Researcher: A tryptophan on one helix marks this site on Ribonuclease H, an enzyme that cleaves the RNA of RNA-DNA hybrids.

Target sequence: MNKVTIYTDGACSGNPGPGGWGAVLISGHHRKEISGGDVKTTNNRMELKAAIEALKALHEPSQVDLHTDSTYLKKGMSEWIVTWKKNGWRRRSGKRFLPVKNEDLWRELDRLANRHRVRFHWVEGHAGHPENERCDELARQAIPSRRRKKSG

Starting minibinder, 67 residues: EDFFDRRRRKIREFMKEFERMMEDLFEEVMPFLAKTMTREERENLEYDHEELMDEFMQELQKILFEQ

Predicted complex (target, then binder):
Amino acid sequence: MNKVTIYTDGACSGNPGPGGWGAVLISGHHRKEISGGDVKTTNNRMELKAAIEALKALHEPSQVDLHTDSTYLKKGMSEWIVTWKKNGWRRRSGKRFLPVKNEDLWRELDRLANRHRVRFHWVEGHAGHPENERCDELARQAIPSRRRKKSG
Amino acid sequence: EDFFDRRRRKIREFMKEFERMMEDLFEEVMPFLAKTMTREERENLEYDHEELMDEFMQELQKILFEQ
Repeated sequence: MNKVTIYTDGACSGNPGPGGWGAVLISGHHRKEISGGDVKTTNNRMELKAAIEALKALHEPSQVDLHTDSTYLKKGMSEWIVTWKKNGWRRRSGKRFLPVKNEDLWRELDRLANRHRVRFHWVEGHAGHPENERCDELARQAIPSRRRKKSG
Repeated sequence: EDFFDRRRRKIREFMKEFERMMEDLFEEVMPFLAKTMTREERENLEYDHEELMDEFMQELQKILFEQ
């Protein structure tokens, strides 16, 4: 099975607001950078989107080590998702059961993580990890500009 | 230009450090809180914390960079 190391990051300039995501994929001596933007999103959505798009970029089922500085992504995939799937993608909020936010992205990420045999690793985002820093730059550069790049 | 770019970078660095500090403090306190919680209650508190942090940090960023 092919082995791939992935780094991802998301960025957003509001909640909701313009956002971007970035990822770096490394397999052997090959390195690929991808990114994308969204005019109205959140940082948590961009963190999930980065991981989703990185996994979708793989052409065949792979053994993946995915690195993120998102505690949301890490805890979601390692802990919360088990309970969510058991409870039909709802969560307890006081006396009510409410839909899990970003269920659309969590479902897709779960599917991809089972197709590709993904392990999620948390990395400290401020510790000078070069590939994490690059993903941050890619994500920020992908944020749609309201002043410079668009008319109206 | 250089001044405004430097200020923006400094603000981003501050915000990342602040978020990390808040996550570290939450992780430090959580084991003590969890002693009186079910597993599901603990997971739900963690989820709420992460959603609240996301909302707060994005609004703060909006305010600081819209100046």

Modeller: That tryptophan is the target's W80, which meets the binder's second helix. The structures here are computed, and every effect on binding comes from calculation rather than experiment. Each variant is compared with the baseline, the best design so far.

Researcher: Is the variant with R to Y at position 42 and N to E at 44 worse than the baseline?

Modeller: Yes, it is predicted to be far worse. In the baseline's second helix, R42 forms a salt bridge with target E79, and N44 hydrogen-bonds to the backbone of target R92. Tyrosine cannot supply that charge, but the variant has no reliable placement, so its contacts are unknown.

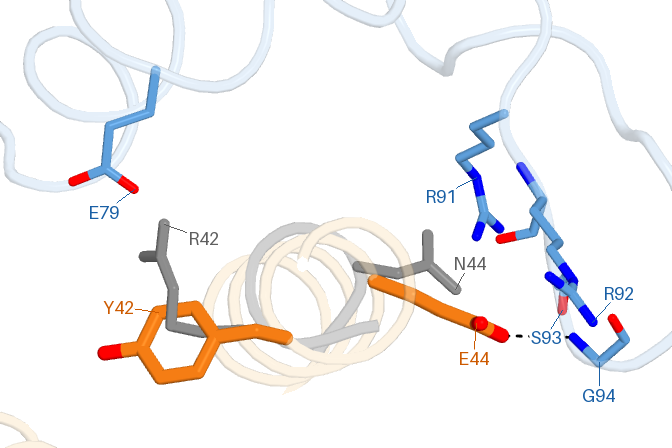
R to Y at 42 and N to E at 44 near target E79 and R92, with old side chains gray, new ones orange and target residues blue. Each close-up shows one of several predicted models, with close polar atoms joined by dashes; the discussion ignores those that don't recur across predictions.

Researcher: Does N to D at position 44, with E to Q at 51, make a better binder?

Modeller: No, a much poorer one in the prediction. Binder D44 gains a salt bridge with target R91, but Q51 only grazes target Y72 and K101, losing the glutamate's hydrogen bond to Y72. Salt bridges to target E79 and E124 also disappear, and these losses may outweigh the gain.

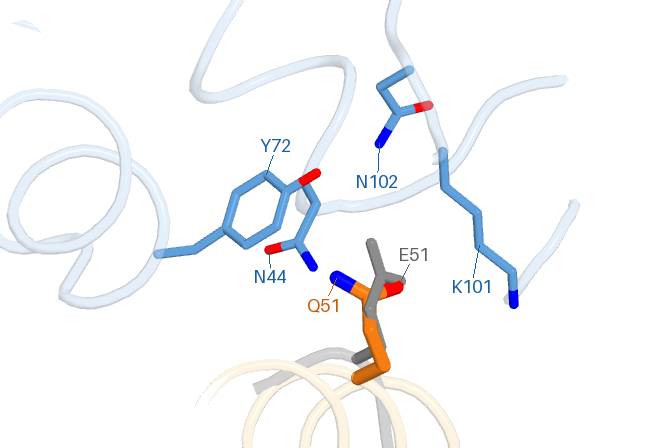
E to Q at 51, with target Y72 and K101.

Researcher: Gain, loss or no change from R to E at position 42, Y to H at 47 and D to V at 54?

Modeller: A large predicted loss, with no trustworthy arrangement. Binder E42 might repel target E79, histidine is smaller than the tyrosine lying against target W80, W84 and R91, and valine cannot keep D54's hydrogen bond to target N44.

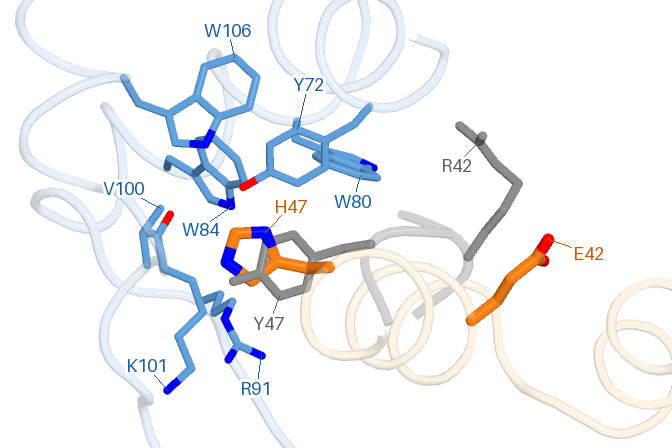
Y to H at 47 and R to E at 42, with target W80, W84 and R91.

Researcher: Are R to Y at position 12, E to P at 27 and E to Q at 59 a step down?

Modeller: Yes, a large computed one, and the docking is uncertain. Binder R12 rests against target R140, and E59 skims target N15. Proline is my suspect, since it removes E27's salt bridge with target K75 and may kink the first helix.

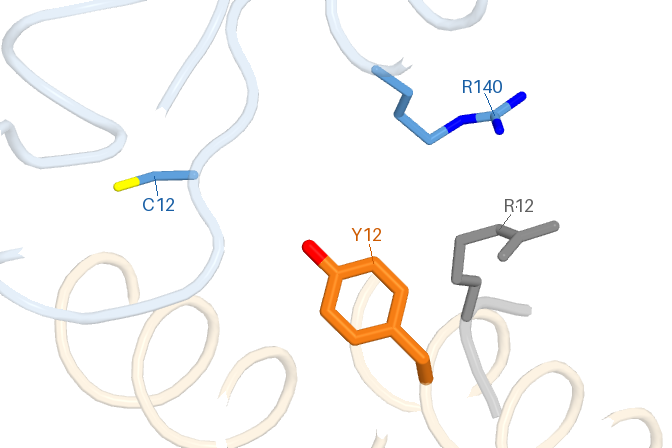
R to Y at 12, overlaid on the earlier pose, with target C12 and R140.

Researcher: Is binding better with E to N at position 23, E to T at 51 and Q to L at 58?

Modeller: No, it is expected to be poorer. Binder N23 loses a faint contact with target T71, T51 gives up the hydrogen bond to target Y72, and L58 shifts from target G14 and N15 to T42. New hydrogen bonds elsewhere apparently fail to compensate.

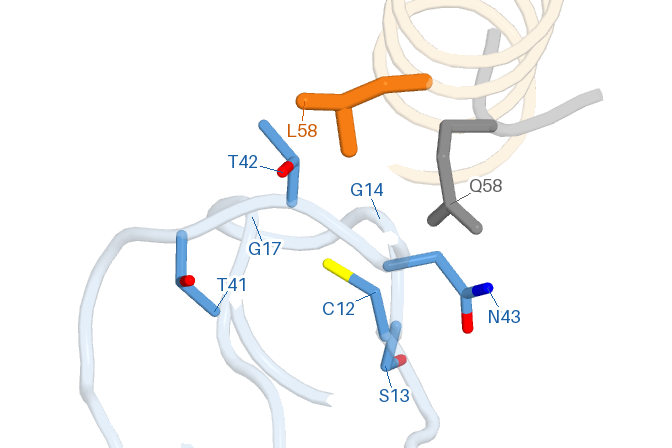
Q to L at 58, with target G14 and T42.

Researcher: Gain, loss or no change from E to R at position 46 and E to D at 51?

Modeller: A large computed loss, without a dependable complex. Binder E46 hydrogen-bonds to target W80 beside K75, where arginine could be repelled. Aspartate at 51 keeps the charge but may fall short of target Y72.

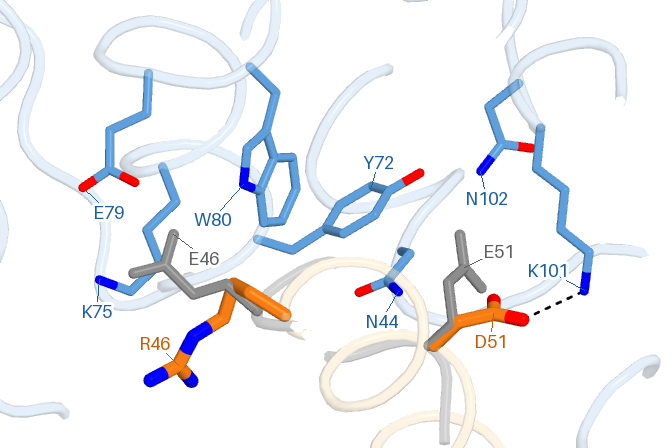
E to R at 46 and E to D at 51, with target Y72, K75 and W80.

Researcher: Is the variant with N to S at position 44, E to W at 50 and D to K at 54 worse?

Modeller: Yes, far worse in the model, which cannot place it convincingly. Binder E50 nestles against target T71, Y72 and W80, where tryptophan may be too bulky. The other substitutions could disturb hydrogen bonds to target R92 and N44.

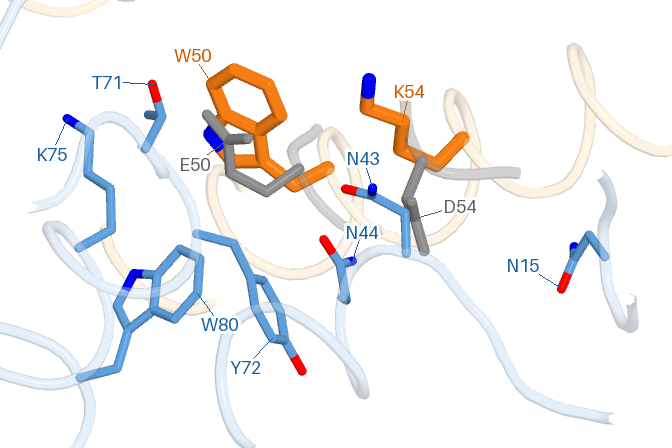
E to W at 50 and D to K at 54, with target N44, T71, Y72 and W80.

Researcher: Do E to P at position 43, E to Q at 55 and E to N at 66 improve binding?

Modeller: No, predicted binding is much poorer and the pose unresolved. Proline may distort the second helix where E43 touches target W80 and hydrogen-bonds to T83. Glutamine cannot keep E55's salt bridge with target K101. Binder E66, in the tail, has no lasting contact to lose.

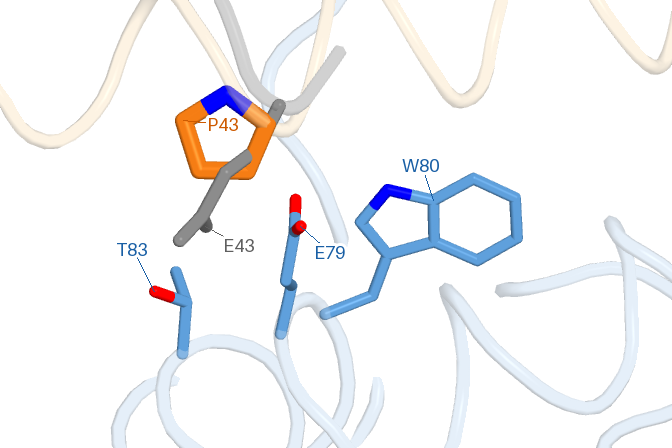
E to P at 43, with target E79, W80 and T83.

Researcher: Gain, loss or no change from R to A at position 20, E to H at 43 and Q to M at 58?

Modeller: A predicted loss. Binder A20 drops the salt bridge with target E124, and H43 stays against target W80 but loses the hydrogen bond to T83. M58 spreads along the target loop from C12 to N15, yet that wider contact seems insufficient.

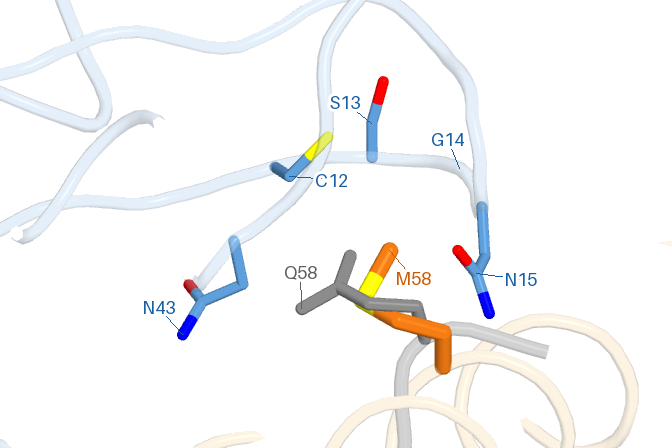
Q to M at 58, with target C12, S13, G14 and N15.

Researcher: Is binding worse with N to T at position 44, Y to E at 47 and E to D at 50?

Modeller: Yes, much worse by calculation, with no credible docking. Binder 47 puts a charge where a ring meets the target's tryptophans, 50 shortens beside target Y72, and 44 loses the amide near target R92. Any could be responsible.

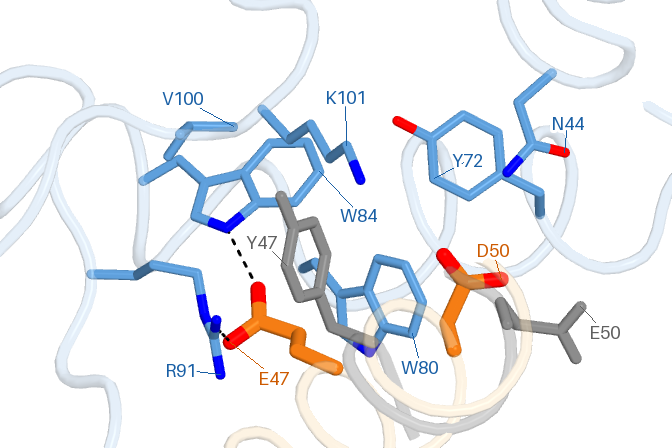
Y to E at 47 and E to D at 50, with target Y72, W80 and W84.

Researcher: Do E to L at position 13, E to D at 46 and E to I at 55 give a better binder?

Modeller: No, a far poorer one is predicted, and its placement is doubtful. Binder E13 has no regular target partner, but the shorter D46 might miss target W80, and I55 cannot form a salt bridge with target K101.

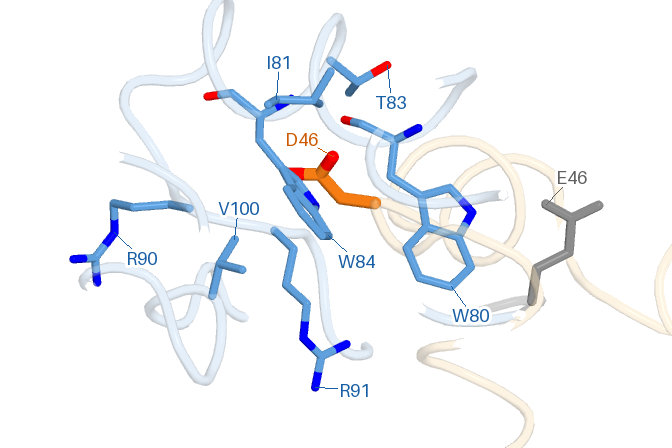
E to D at 46, overlaid on the earlier pose, with target W80 and T83.

Researcher: Gain, loss or no change from E to Q at position 46 and Y to H at 47?

Modeller: A large modelled loss, with no reliable structure. Glutamine should ease binder E46's repulsion from target E79, but also weakens any attraction to K75. Histidine may fit poorly against target W80 and W84. Their effects cannot be separated.

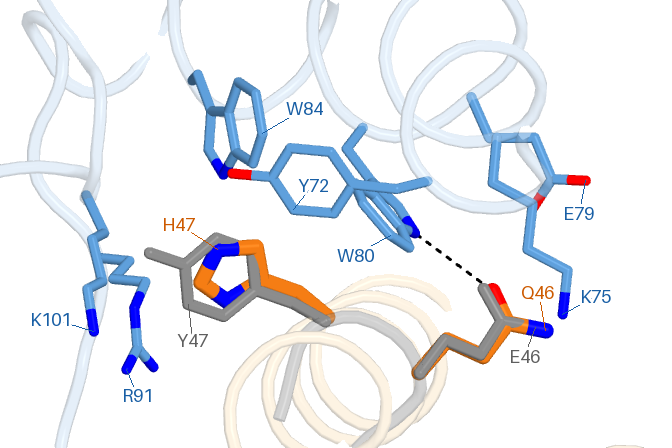
E to Q at 46 and Y to H at 47, with target K75, E79, W80 and W84.

Researcher: Is the variant with E to R at position 19 and Y to Q at 47 worse?

Modeller: No, it is predicted to be far better, and becomes the baseline. Binder Q47 still lies against target W80, W84 and R91, trading the tyrosine's hydrogen bond to the target's K101 backbone for bonds to W84 and R91. A flexible amide, able to donate and accept hydrogen bonds, plausibly suits this spot.

Binder E51 exchanges its hydrogen bond to target Y72 for a salt bridge with R91, while binder R20 leaves target E124. R19, on the first helix, newly brushes target N43 and N44. Position 47 looks the likelier cause, though it is not isolated.

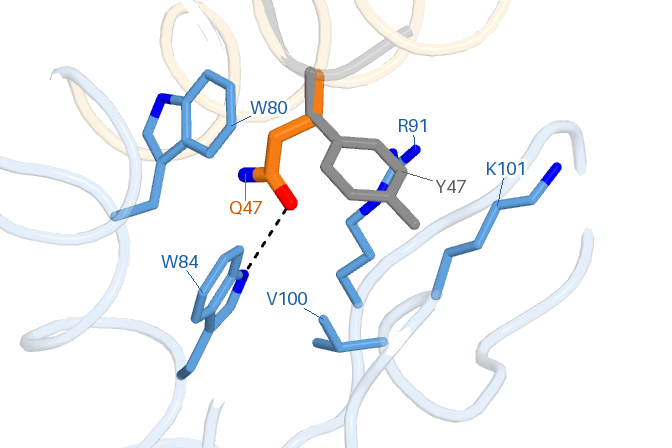
Y to Q at 47, with target W80, W84, R91 and K101.

Researcher: Is binding better with E to I at position 43 and D to Y at 54?

Modeller: No, it is expected to be much poorer. Binder I43 still touches target W80 and T83 but cannot hydrogen-bond to T83. Y54 replaces the aspartate's hydrogen-bond network around target N15 and N44 with a bond to N43. Compact polar groups probably fit these places better.

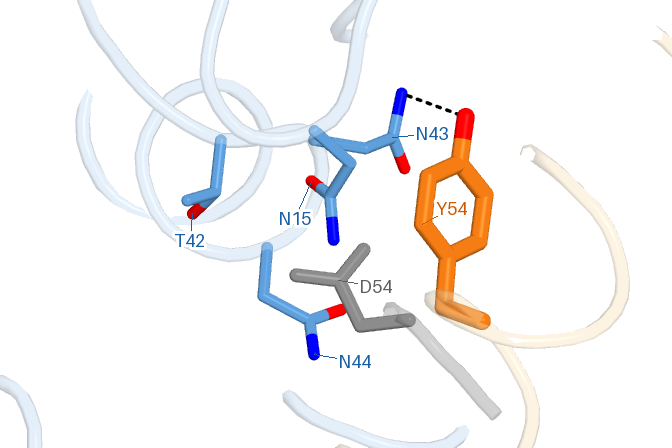
D to Y at 54, with target N15, N43 and N44.

Researcher: Gain, loss or no change from R to Q at position 20 and E to H at 51?

Modeller: A large predicted loss. Binder H51 touches target Y72 and K101 but forfeits the salt bridge with R91. Position 20 gives up only a glancing contact with target G125, so the missing negative charge is the likelier explanation.

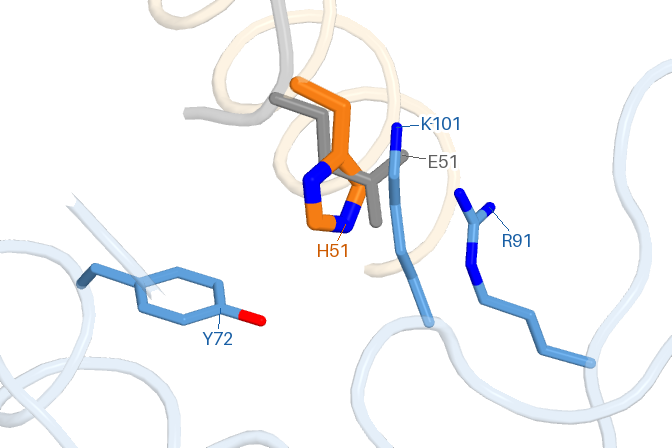
E to H at 51, with target Y72, R91 and K101.

Researcher: Is R to Q at position 20, E to D at 27 and E to H at 51 worse than the baseline?

Modeller: Yes, far worse in the prediction. Binder Q20 makes no lasting contact, H51 again lacks the salt bridge with target R91, and the shorter D27 loses its own with target K75. The other substitutions already fare badly together, so D27's cost is unclear.

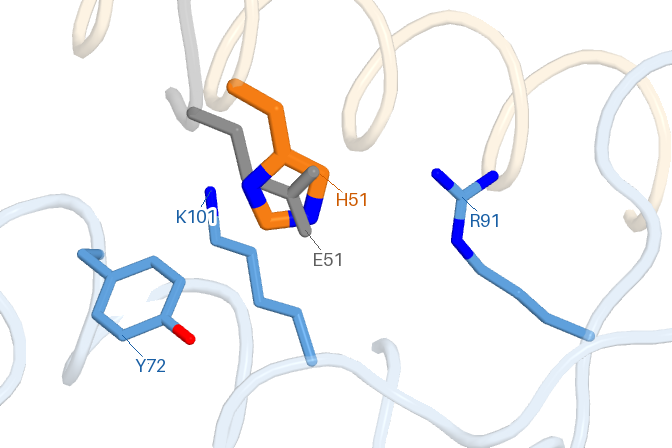
E to H at 51 in this variant, with target Y72, R91 and K101.

Researcher: Do E to K at position 13, R to Q at 20 and Q to G at 58 make a better binder?

Modeller: Yes, a better predicted binder, and all are carried forward. Binder Q58 lay against target G14 and N15, whereas G58 makes a backbone-to-backbone hydrogen bond with G14. Removing the side chain may let the helix settle closer, since binder D54 gains a hydrogen bond to target T42, and binder E55 and E59 engage target N15.

Binder K13 has no regular partner and Q20 only skims target E124. Q20's presence here also points toward H51 as the earlier problem.

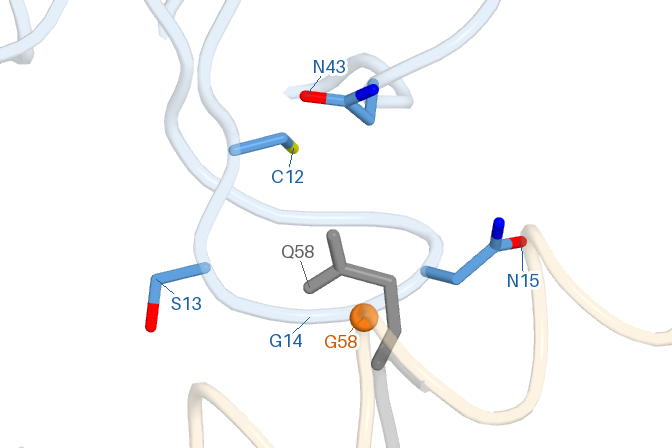
Q to G at 58, with target S13, G14 and N15.

Researcher: Gain, loss or no change from E to G at position 66 and Q to N at 67?

Modeller: Essentially no predicted change, so the baseline stays. Binder G66 loses a faint contact with target S13, while N67 grazes target S13 and R148. The tail seems to contribute little.

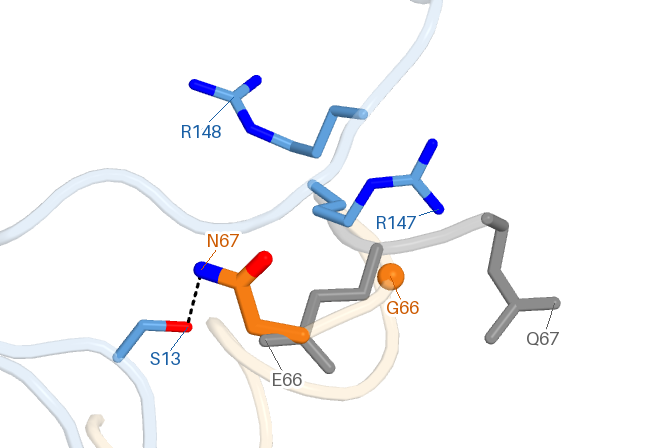
E to G at 66 and Q to N at 67, with target S13 and R148.

Researcher: Which design is best overall?

Modeller: The one carrying K13, R19, Q20, Q47 and G58. It is predicted to bind far better than the start, with a confidently modelled interface.

Final sequence: EDFFDRRRRKIRKFMKEFRQMMEDLFEEVMPFLAKTMTREERENLEQDHEELMDEFMGELQKILFEQ

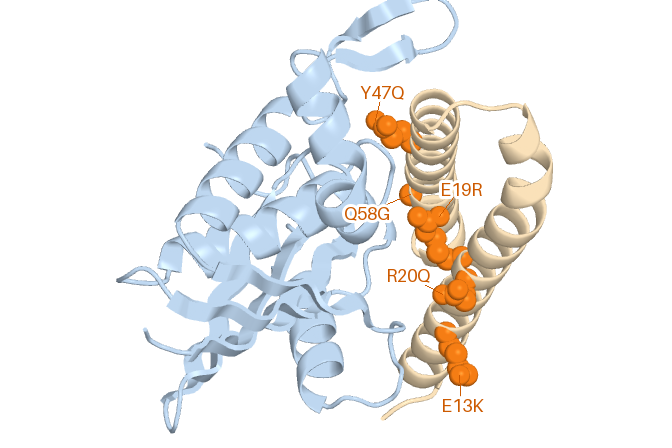
The final complex, with the target pale blue, the binder pale orange and side chains that differ from the start as orange spheres.

Researcher: What does this target want from a binder?

Modeller: The predictions favor a polar, largely acidic face on the binder's second helix. Glutamates at 43, 46 and 50 surround target W80, and glutamine at 47 hydrogen-bonds to target W84 and R91. Acids at 48, 51 and 55 answer target R91 and K101, while glutamate at 27, on the first helix, pairs with target K75. Aspartate at 54 links target N15, T42 and N44, and glycine at 58 meets the backbone of target G14.

They disfavor helix prolines, bulky residues at 50, 54 or 58, and shortening or neutralizing the contacting acids, especially at 51. Because the substitutions come in groups, each single-position preference remains an inference.